# Replacing side chains in an antibody Fv directed at TusB

The target was the sulfurtransferase complex subunit TusB of Halopseudomonas xinjiangensis.

Target sequence: MSKHPDGTPAVLHLLRHAPLEGAAFGHCLRTLGAAHGVVLIEDAVYALNPGTSIYVSLAQLPATVSLYALDTDMIGRGVSLALPARITVIGYAELVQLCVEYDKVLSW

Starting Fv: VH: EVQLVESGGGLIQPGGSLRLSCAASGLDLSWYDVHWVRQAPGKGLEWVSVLDRRGNTNYADSVKGRFTISRNNSKNTLYLQMNSLRAEDTAIYYCAREFKHPRPSWGQGTLVTVSS VL: DIQMTQSPSSVSASVGDRVTITCRASQGIDELLAWYQQKPGKAPQLLIYAASVLKSGVPPRFSGSGSGTDFTLTITSLQPEDFASYYCQQSYDETPVTFGGGTKVEIK

The two are predicted to dock like this:
């Protein structure tokens, strides 16, 4: 017997694959609601390299969508930590806390 | 679970000083913008100060120069040093955590009364 | 600073009534607006964020709408526990974050 919770769940999306490595990035971005967050981890941090269409798509997300990127994955891939203020660079412990505080976590 | 617990309020004469504390558990305050918000008796909510996650501070004009926000990371505690207190500073003082999305956390408040 | 003008300042209502509270920002704030409920002697509690997203656990009789400068909180079929004060808050400019003046919903 299922429950019907009150309110709208806050969803955190973890993107792991490089932007053009298949459909995951596009599918994730099309499913975003206003209450959602996106965390770029592993090869997904390559989306932060300027000059790509996916970088533009991330910059154009509604202001209510939170954007995060994992610092160790950026450092390990040589992606600049000097990002627009919209993107919050986080450590692993902070990522764990985000996963606890969102109602759902979806991995892509 | 996240808890914010304020303390340090009390009765003080005009011109006096108090230091408010906000002890946090269930989160690391250094990851967030953290705020003080006050509410005078029978009045609305008034923002007082912020310490952002990068360490920058800002203050309402009515308290600038008299109040100082700070944080002790090892104690996971936010502070508000209030100097040169005035009667209009009488209020319940709340600490609040805002993170980008879903859930600000508020303490239960501590009462500051500034009276002769 | 962004001024938030909230109206009415109070409303007398009965259980079962529809209550509408409005909030106007002095400049465009996108959907970066939250609604809080505050009961006497308690800290404010979040009801709605991103203008229209109900926090998990908030009953569906609460709804929010608006974008830009004009925002509305609606309670359809007021319940005894809804007699409280309500505040809007913008977070478009976080230094300072500003609140509406509040609306006290009282039993008629």
């Amino acid at each position: 017997m299922s429950k019907h919770p009150d309110g709208t769940p806050a969803v955190l999306h973890l993107l792991r694959h490089a932007p053009l490595e298949g459909a995951a990035f596009g599918h994730c971005l099309r499913t975003l609601g206003a209450a959602h967050g996106v965390v770029l981890i592993e090869d997904a941090v390559y989306a932060l390299n300027p000059g790509t269409s996916i970088y533009v798509s991330l910059a154009q997300l509604p202001a209510t969508v939170s954007l995060y990127a994992l610092d160790t994955d950026m450092i390990g891939r040589g992606v600049s930590l000097a990002l627009p203020a919209r993107i919050t660079v986080i450590g692993y412990a902070e990522l764990v806390q985000l996963c606890v505080e969102y109602d759902k976590v979806l991995s892509w | 679970e996240v808890q914010l617990v304020e303390s340090g309020g009390g009765l003080i004469q005009p011109g006096g000083s108090l230091r408010l504390s906000c002890a946090a558990s269930g989160l690391d305050l250094s990851w967030y913008d953290v705020h003080w918000v006050r509410q005078a008796p029978g009045k609305g909510l008034e923002w007082v100060s912020v310490l952002d996650r990068r360490g920058n501070t800002n203050y309402a004009d009515s308290v600038k120069g008299r109040f100082t926000i700070s944080r002790n990371n090892s104690k996971n505690t936010l502070y508000l040093q209030m100097n040169s207190l005035r009667a209009e500073d009488t209020a319940i003082y709340y600490c609040a955590r805002e993170f980008k999305h879903p859930r600000p956390s508020w303490g239960q408040g501590t009462l500051v009364t500034v009276s002769s | 600073d962004i001024q938030m003008t909230q109206s009415p300042s109070s409303v007398s209502a009965s259980v079962g009534d529809r209550v509408t509270i409005t909030c106007r920002a002095s400049q465009g704030i996108d959907e970066l607006l939250a609604w809080y409920q505050q009961k006497p002697g308690k800290a404010p509690q979040l009801l709605i964020y991103a203008a229209s997203v109900l926090k998990s656990g908030v009953p569906p009789r609460f709804s929010g709408s608006g974008s830009g400068t004009d925002f509305t909180l609606t309670i359809t079929s007021l319940q005894p526990e809804d007699f409280a004060s309500y505040y809007c808050q913008q977070s478009y400019d976080e230094t300072p974050v500003t609140f509406g003046g509040g609306t006290k919903v009282e039993i008629k």

Residues are numbered sequentially along each chain. All structures and binding outcomes below were computed, and none was measured.

In the starting model, the heavy chain faced a TusB helix. Heavy-chain Trp31 lay against Ala93, Glu94 and Gln97, while Arg53, Arg97 and Arg103 formed salt bridges with the target's Glu94, Glu101 and Asp103, respectively. The light chain covered the target's loops at Asp6 to Thr8, Ala35, and Ala63 to Thr64. Each variant was compared with the parent, meaning the best design up to that point.

## Variant 1

Heavy-chain W31F and K100R with light-chain S56K were predicted to leave binding unchanged. The smaller ring of Phe31 still covered the target's Ala93 and Glu94 but lost Gln97, and positions 100 and 56 made little contact before or after. Heavy-chain Tyr32 gained a hydrogen bond to TusB Glu101, without evident net benefit.

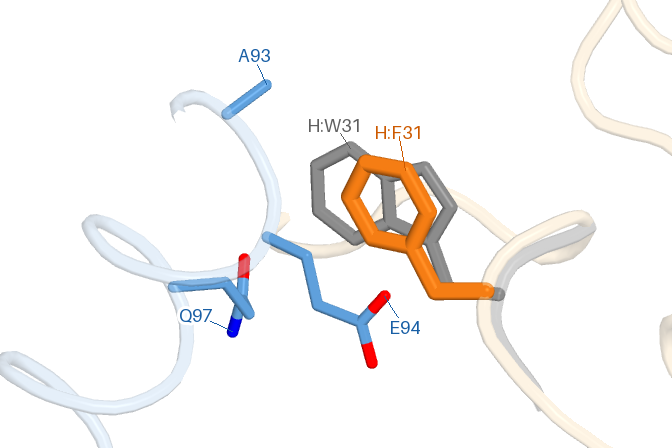
Heavy-chain W31F, with the old side chain in gray, the new one in orange, and target residues Ala93, Glu94 and Gln97 in blue. The close-ups each come from a single predicted structure, whose polar contacts are dashed; the discussion ignores those that don't recur across predictions.

## Variant 2

Heavy-chain N58Y gave a binder predicted to be on par with the parent. Neither asparagine nor tyrosine engaged the target at this CDR-H2 position.

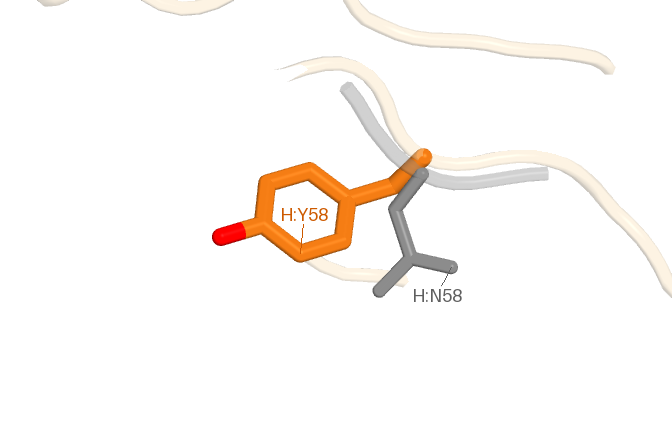
Heavy-chain N58Y, with no target residue near enough to draw.

## Variant 3

With heavy-chain L27F and light-chain Y49F and K55R, modelled affinity held steady. Phe49 rested on the target's Ala35 as tyrosine had, suggesting that the hydroxyl was dispensable. Positions 27 and 55 only grazed TusB.

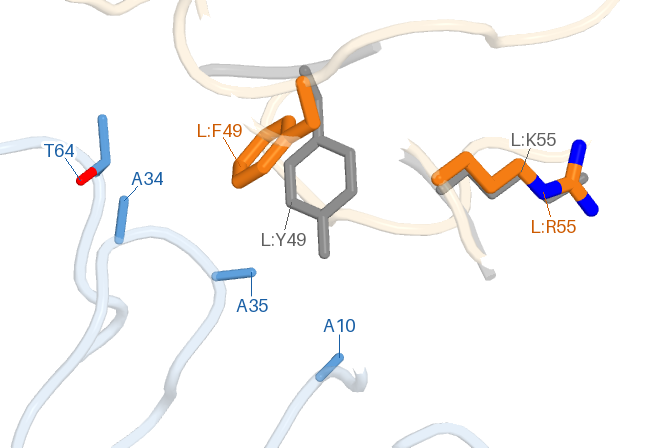
Light-chain Y49F and K55R with target Ala10, Ala34, Ala35 and Thr64.

## Variant 4

Heavy-chain R103L was predicted to strengthen binding, and the variant became the parent. Arg103 in CDR-H3 had bonded to the target's Asp103 and the backbone of Glu101, whereas leucine made no lasting contact.

The Fv shifted, however. Heavy-chain Phe99 settled against TusB Leu98 and Tyr102, and heavy-chain Tyr32 hydrogen-bonded to Glu101. In exchange, heavy-chain Gly26 and Pro102 and light-chain Val53 let go of the target's Gln97, Tyr102 and Thr8, respectively. Exposed salt bridges often contribute little, and removing this one may have permitted better nonpolar packing.

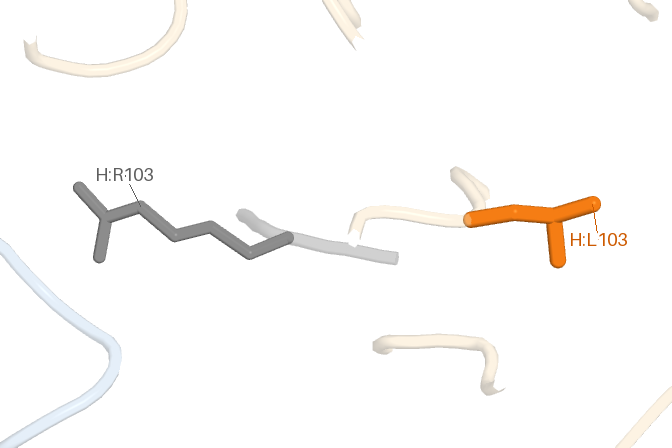
Heavy-chain R103L, with the old binder laid onto the new pose and no target residue near enough to draw.

## Variant 5

Heavy-chain W31F alone was computed to bind about as well as the parent. Phenylalanine preserved the contacts with the target's Ala93, Glu94 and Gln97, so a single ring appeared sufficient for this helix face.

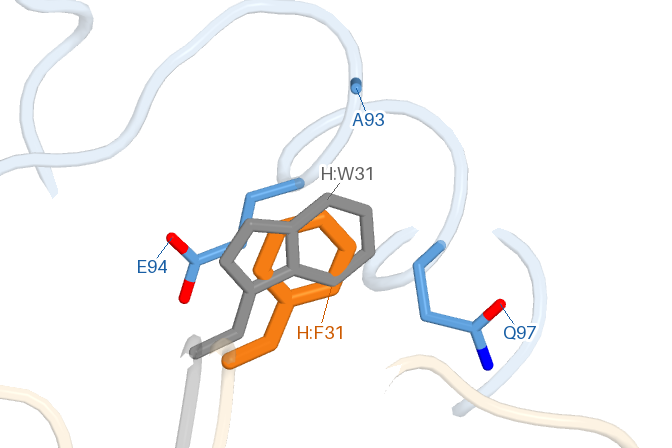
Heavy-chain W31F beside target Ala93, Glu94 and Gln97.

## Variant 6

With heavy-chain R53H and F99L and light-chain E31N and L32Y, predicted affinity fell sharply. No reliable pose emerged. In the parent, Arg53 had paired with the target's Glu94, Phe99 had covered Leu98, Glu101 and Tyr102, and Leu32 had met Ala63 and Thr64. Losing the charge, losing the ring or crowding the loop could each have been responsible.

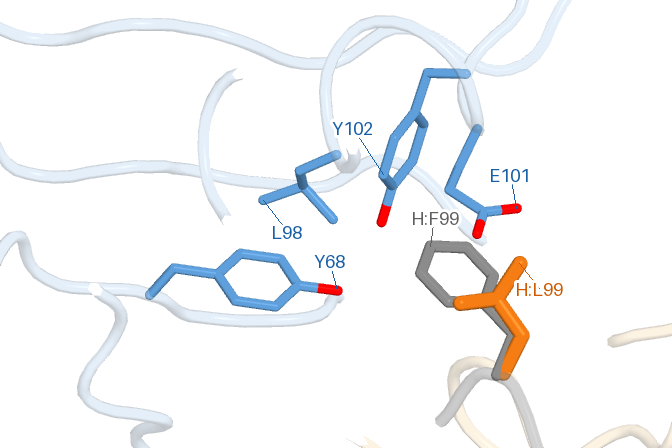
Heavy-chain F99L, laid onto the parent's pose, with target Tyr68, Leu98, Glu101 and Tyr102.

## Variant 7

Heavy-chain R54M and K100Y with light-chain A50H were predicted to weaken binding greatly, and the complex could not be placed with confidence. Arg54 had been free of the target, but Lys100 had lain along TusB Ser66 and Tyr68 and hydrogen-bonded to Thr88, while Ala50 had sat against Thr64. A ring may have fitted poorly at either of those two positions.

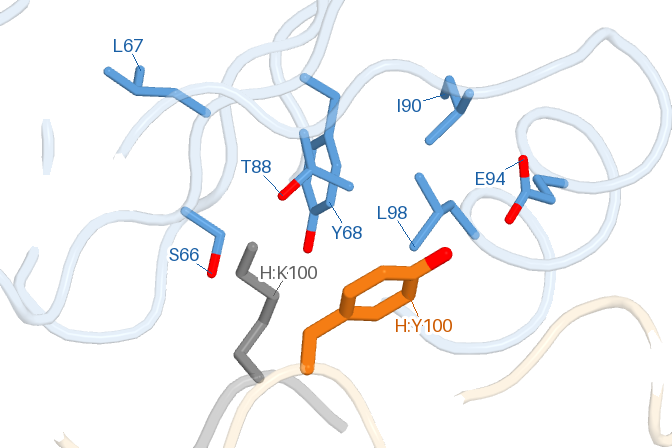
Heavy-chain K100Y near target Ser66, Tyr68 and Thr88.

## Variant 8

Light-chain S56K was expected to bind much like the parent. Despite its complementary charge, lysine only brushed the target's Asp103, as serine had.

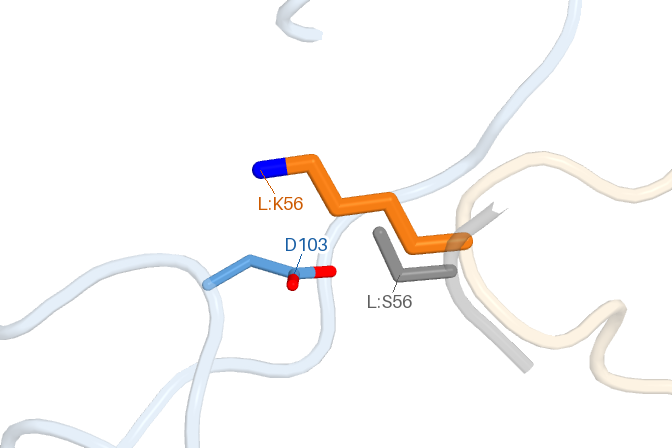
Light-chain S56K beside target Asp103.

## Variant 9

With heavy-chain F99Y and K100R and light-chain L32Q and Y49W, computed affinity dropped steeply, leaving no dependable pose. All four positions had contacted TusB. Added polarity at 99 or 32, or added bulk against the target's Ala35 at 49, might have disturbed the packing, but the effects could not be separated.

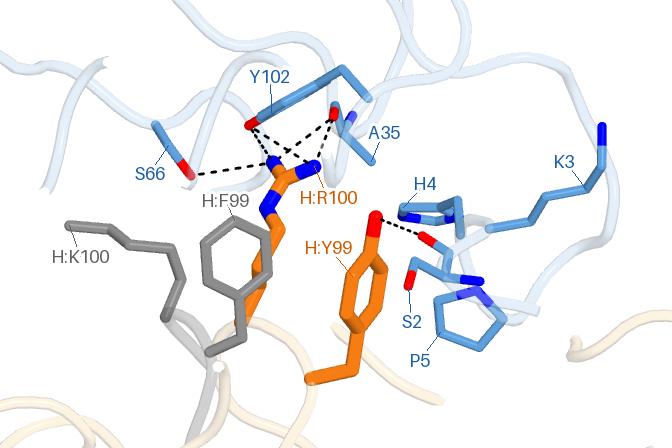
Heavy-chain K100R and F99Y with target residues including Ala35, Ser66 and Tyr102.

## Variant 10

Heavy-chain Y32L with light-chain D30E and S56I was predicted to make little difference. Leu32 gave up the hydrogen bond to the target's Glu101, and Glu30 remained at the margin of Ala63. Ile56 spread over TusB Gly7, Thr8, Pro9 and Asp103, and neighboring light-chain residues gained backbone hydrogen bonds to that stretch. Gains and losses may have cancelled.

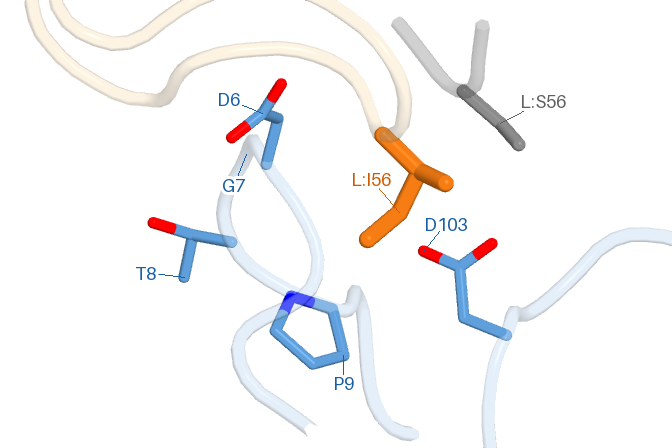
Light-chain S56I with target Asp6 to Pro9 and Asp103.

## Variant 11

Light-chain Y49K was modelled as a far weaker binder than the parent. Lysine still reached the target's Ala35, and heavy-chain Tyr32 gained a hydrogen bond to Gln97, so the contacts alone did not explain the loss. A flexible, charged side chain was probably a poor substitute for a ring against this nonpolar spot.

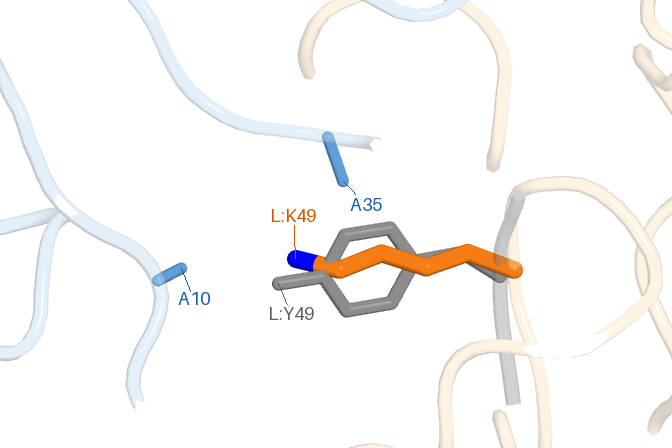
Light-chain Y49K beside target Ala10 and Ala35.

## Variant 12

With heavy-chain F99V and light-chain Y49F and A50S, predicted affinity declined severely, and the pose was uncertain. Y49F had been tolerated in variant 3, which cast suspicion on the other two. Valine was probably too short to span the target's Leu98 and Tyr102, although the new serine beside Thr64 could also have contributed.

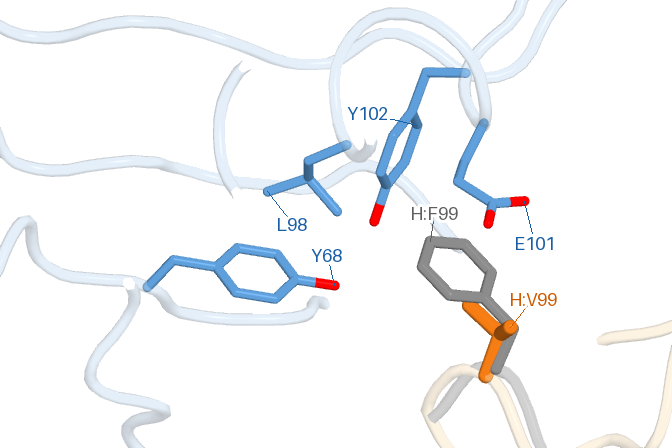
Heavy-chain F99V, laid onto the parent's pose, with target Tyr68, Leu98, Glu101 and Tyr102.

## Variant 13

Heavy-chain H101N was predicted to leave binding as it was. Histidine had only skimmed the target's Ala63, and losing that touch apparently cost little.

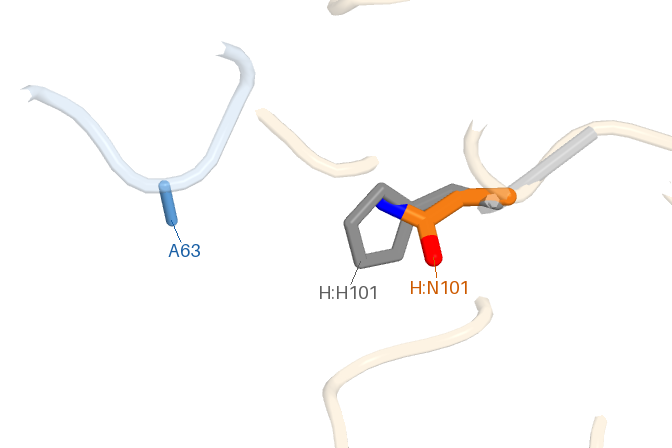
Heavy-chain H101N near target Ala63.

## Variant 14

Heavy-chain W31F, E98Q and K100R with light-chain S56K gave a binder computed to be tighter, which became the parent. Arg100 lay against the target's Tyr102, leaving the Ser66, Tyr68 and Thr88 contacts of lysine. Position 98 stayed clear of TusB, positions 31 and 56 kept their contacts, and light-chain Val53 lost the target's Ala34.

W31F and S56K had each been neutral alone, pointing to E98Q, K100R or the combination. Arginine can stack on aromatic rings, and removing a negative charge may have suited this acidic site, but neither effect was isolated.

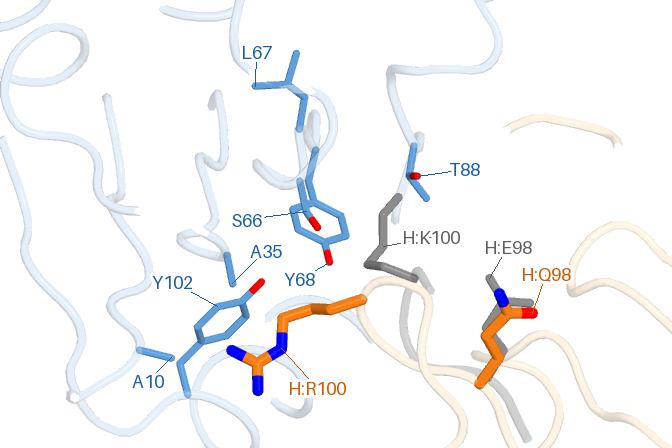
Heavy-chain K100R and E98Q with target residues including Ser66, Tyr68, Thr88 and Tyr102.

## Variant 15

With heavy-chain N58Y, H101N and P104M, predicted affinity rose, and this variant became the parent. None of the new side chains held the target, and a hydrogen bond that His101 had made to the backbone of TusB Ala63 was lost. The gains lay elsewhere: light-chain Val53 met the target's Thr8 and Ala34, and light-chain Leu54 met Gly7. Replacing the proline may have relaxed CDR-H3, but P104M was never tested alone.

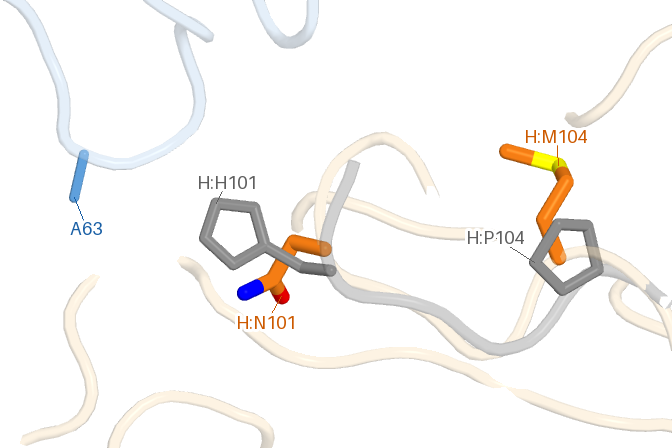
Heavy-chain H101N and P104M with target Ala63.

## Variant 16

Heavy-chain R100P was predicted to weaken binding greatly. Proline lost the contact with the target's Tyr102 and scarcely reached Ser66. Light-chain Val53 and Leu54 also lost their hold on TusB Gly7 and Thr8, suggesting that the short, rigid residue disturbed the seating of both chains.

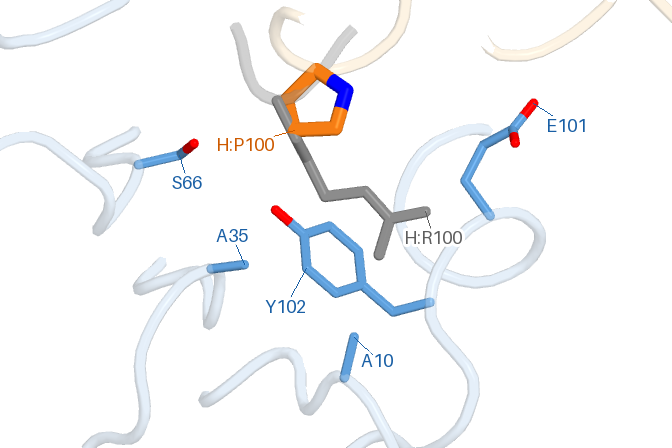
Heavy-chain R100P with target residues including Ser66, Glu101 and Tyr102.

## Variant 17

Heavy-chain L27Y with light-chain D30Y, Y49W and L54V was expected to bind more weakly than the parent. Tyr27 gained packing on the target's Gln97, while Tyr30 and Trp49 retained Ala63 and Ala35. Val54, however, lost leucine's packing on Gly7 and backbone hydrogen bond to Thr8, and light-chain Val53 and Val58 lost contacts too. A loosened grip on these target loops was a plausible cause, though no one replacement could be blamed.

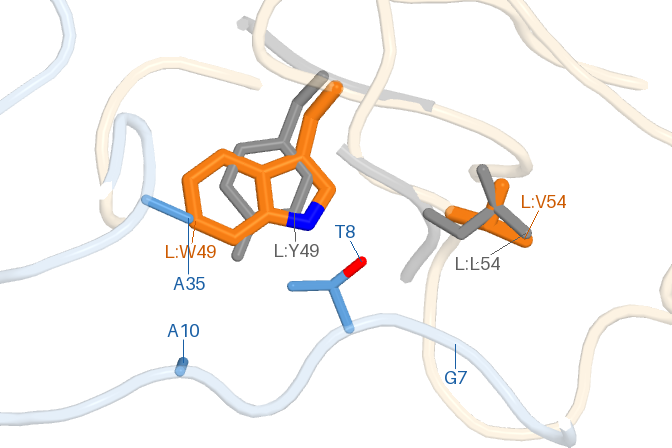
Light-chain L54V and Y49W with target Gly7, Thr8, Ala10 and Ala35.

## What the predictions favored

Variant 15 was the best design, with a confidently modelled interface and far stronger predicted binding than the start. It carried heavy-chain W31F, N58Y, E98Q, K100R, H101N, R103L and P104M, and light-chain S56K.

Final Fv: VH: EVQLVESGGGLIQPGGSLRLSCAASGLDLSFYDVHWVRQAPGKGLEWVSVLDRRGNTYYADSVKGRFTISRNNSKNTLYLQMNSLRAEDTAIYYCARQFRNPLMSWGQGTLVTVSS VL: DIQMTQSPSSVSASVGDRVTITCRASQGIDELLAWYQQKPGKAPQLLIYAASVLKKGVPPRFSGSGSGTDFTLTITSLQPEDFASYYCQQSYDETPVTFGGGTKVEIK

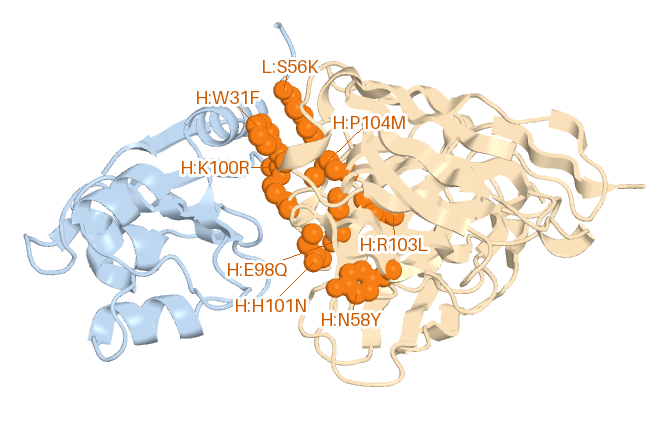
The final complex, with TusB in pale blue, the Fv in pale orange and side chains that differ from the start as orange spheres.

Along the TusB helix, the predictions favored an aromatic ring at heavy-chain 31, arginines at heavy-chain 53 and 97 opposite Glu94 and Glu101, and phenylalanine at heavy-chain 99 over Leu98 and Tyr102. Heavy-chain 100 suited a long basic side chain, and heavy-chain 103 did better as leucine than as arginine, despite the lost salt bridge.

On the target's loops, they favored tyrosine or phenylalanine at light-chain 49 against Ala35, and the compact, nonpolar light-chain Leu32 and Ala50 against Ala63 and Thr64. Light-chain Val53 to Pro60 held the target's Asp6 to Thr8, largely through backbone hydrogen bonds. Light-chain Lys56 paired with TusB Asp103 in the final model, although that position tolerated varied side chains.

The clearest replacements to avoid were lysine at light-chain 49 and proline at heavy-chain 100. Every variant that altered heavy-chain Phe99, light-chain Leu32 or light-chain Ala50 also had far weaker predicted binding, though always in company with other replacements.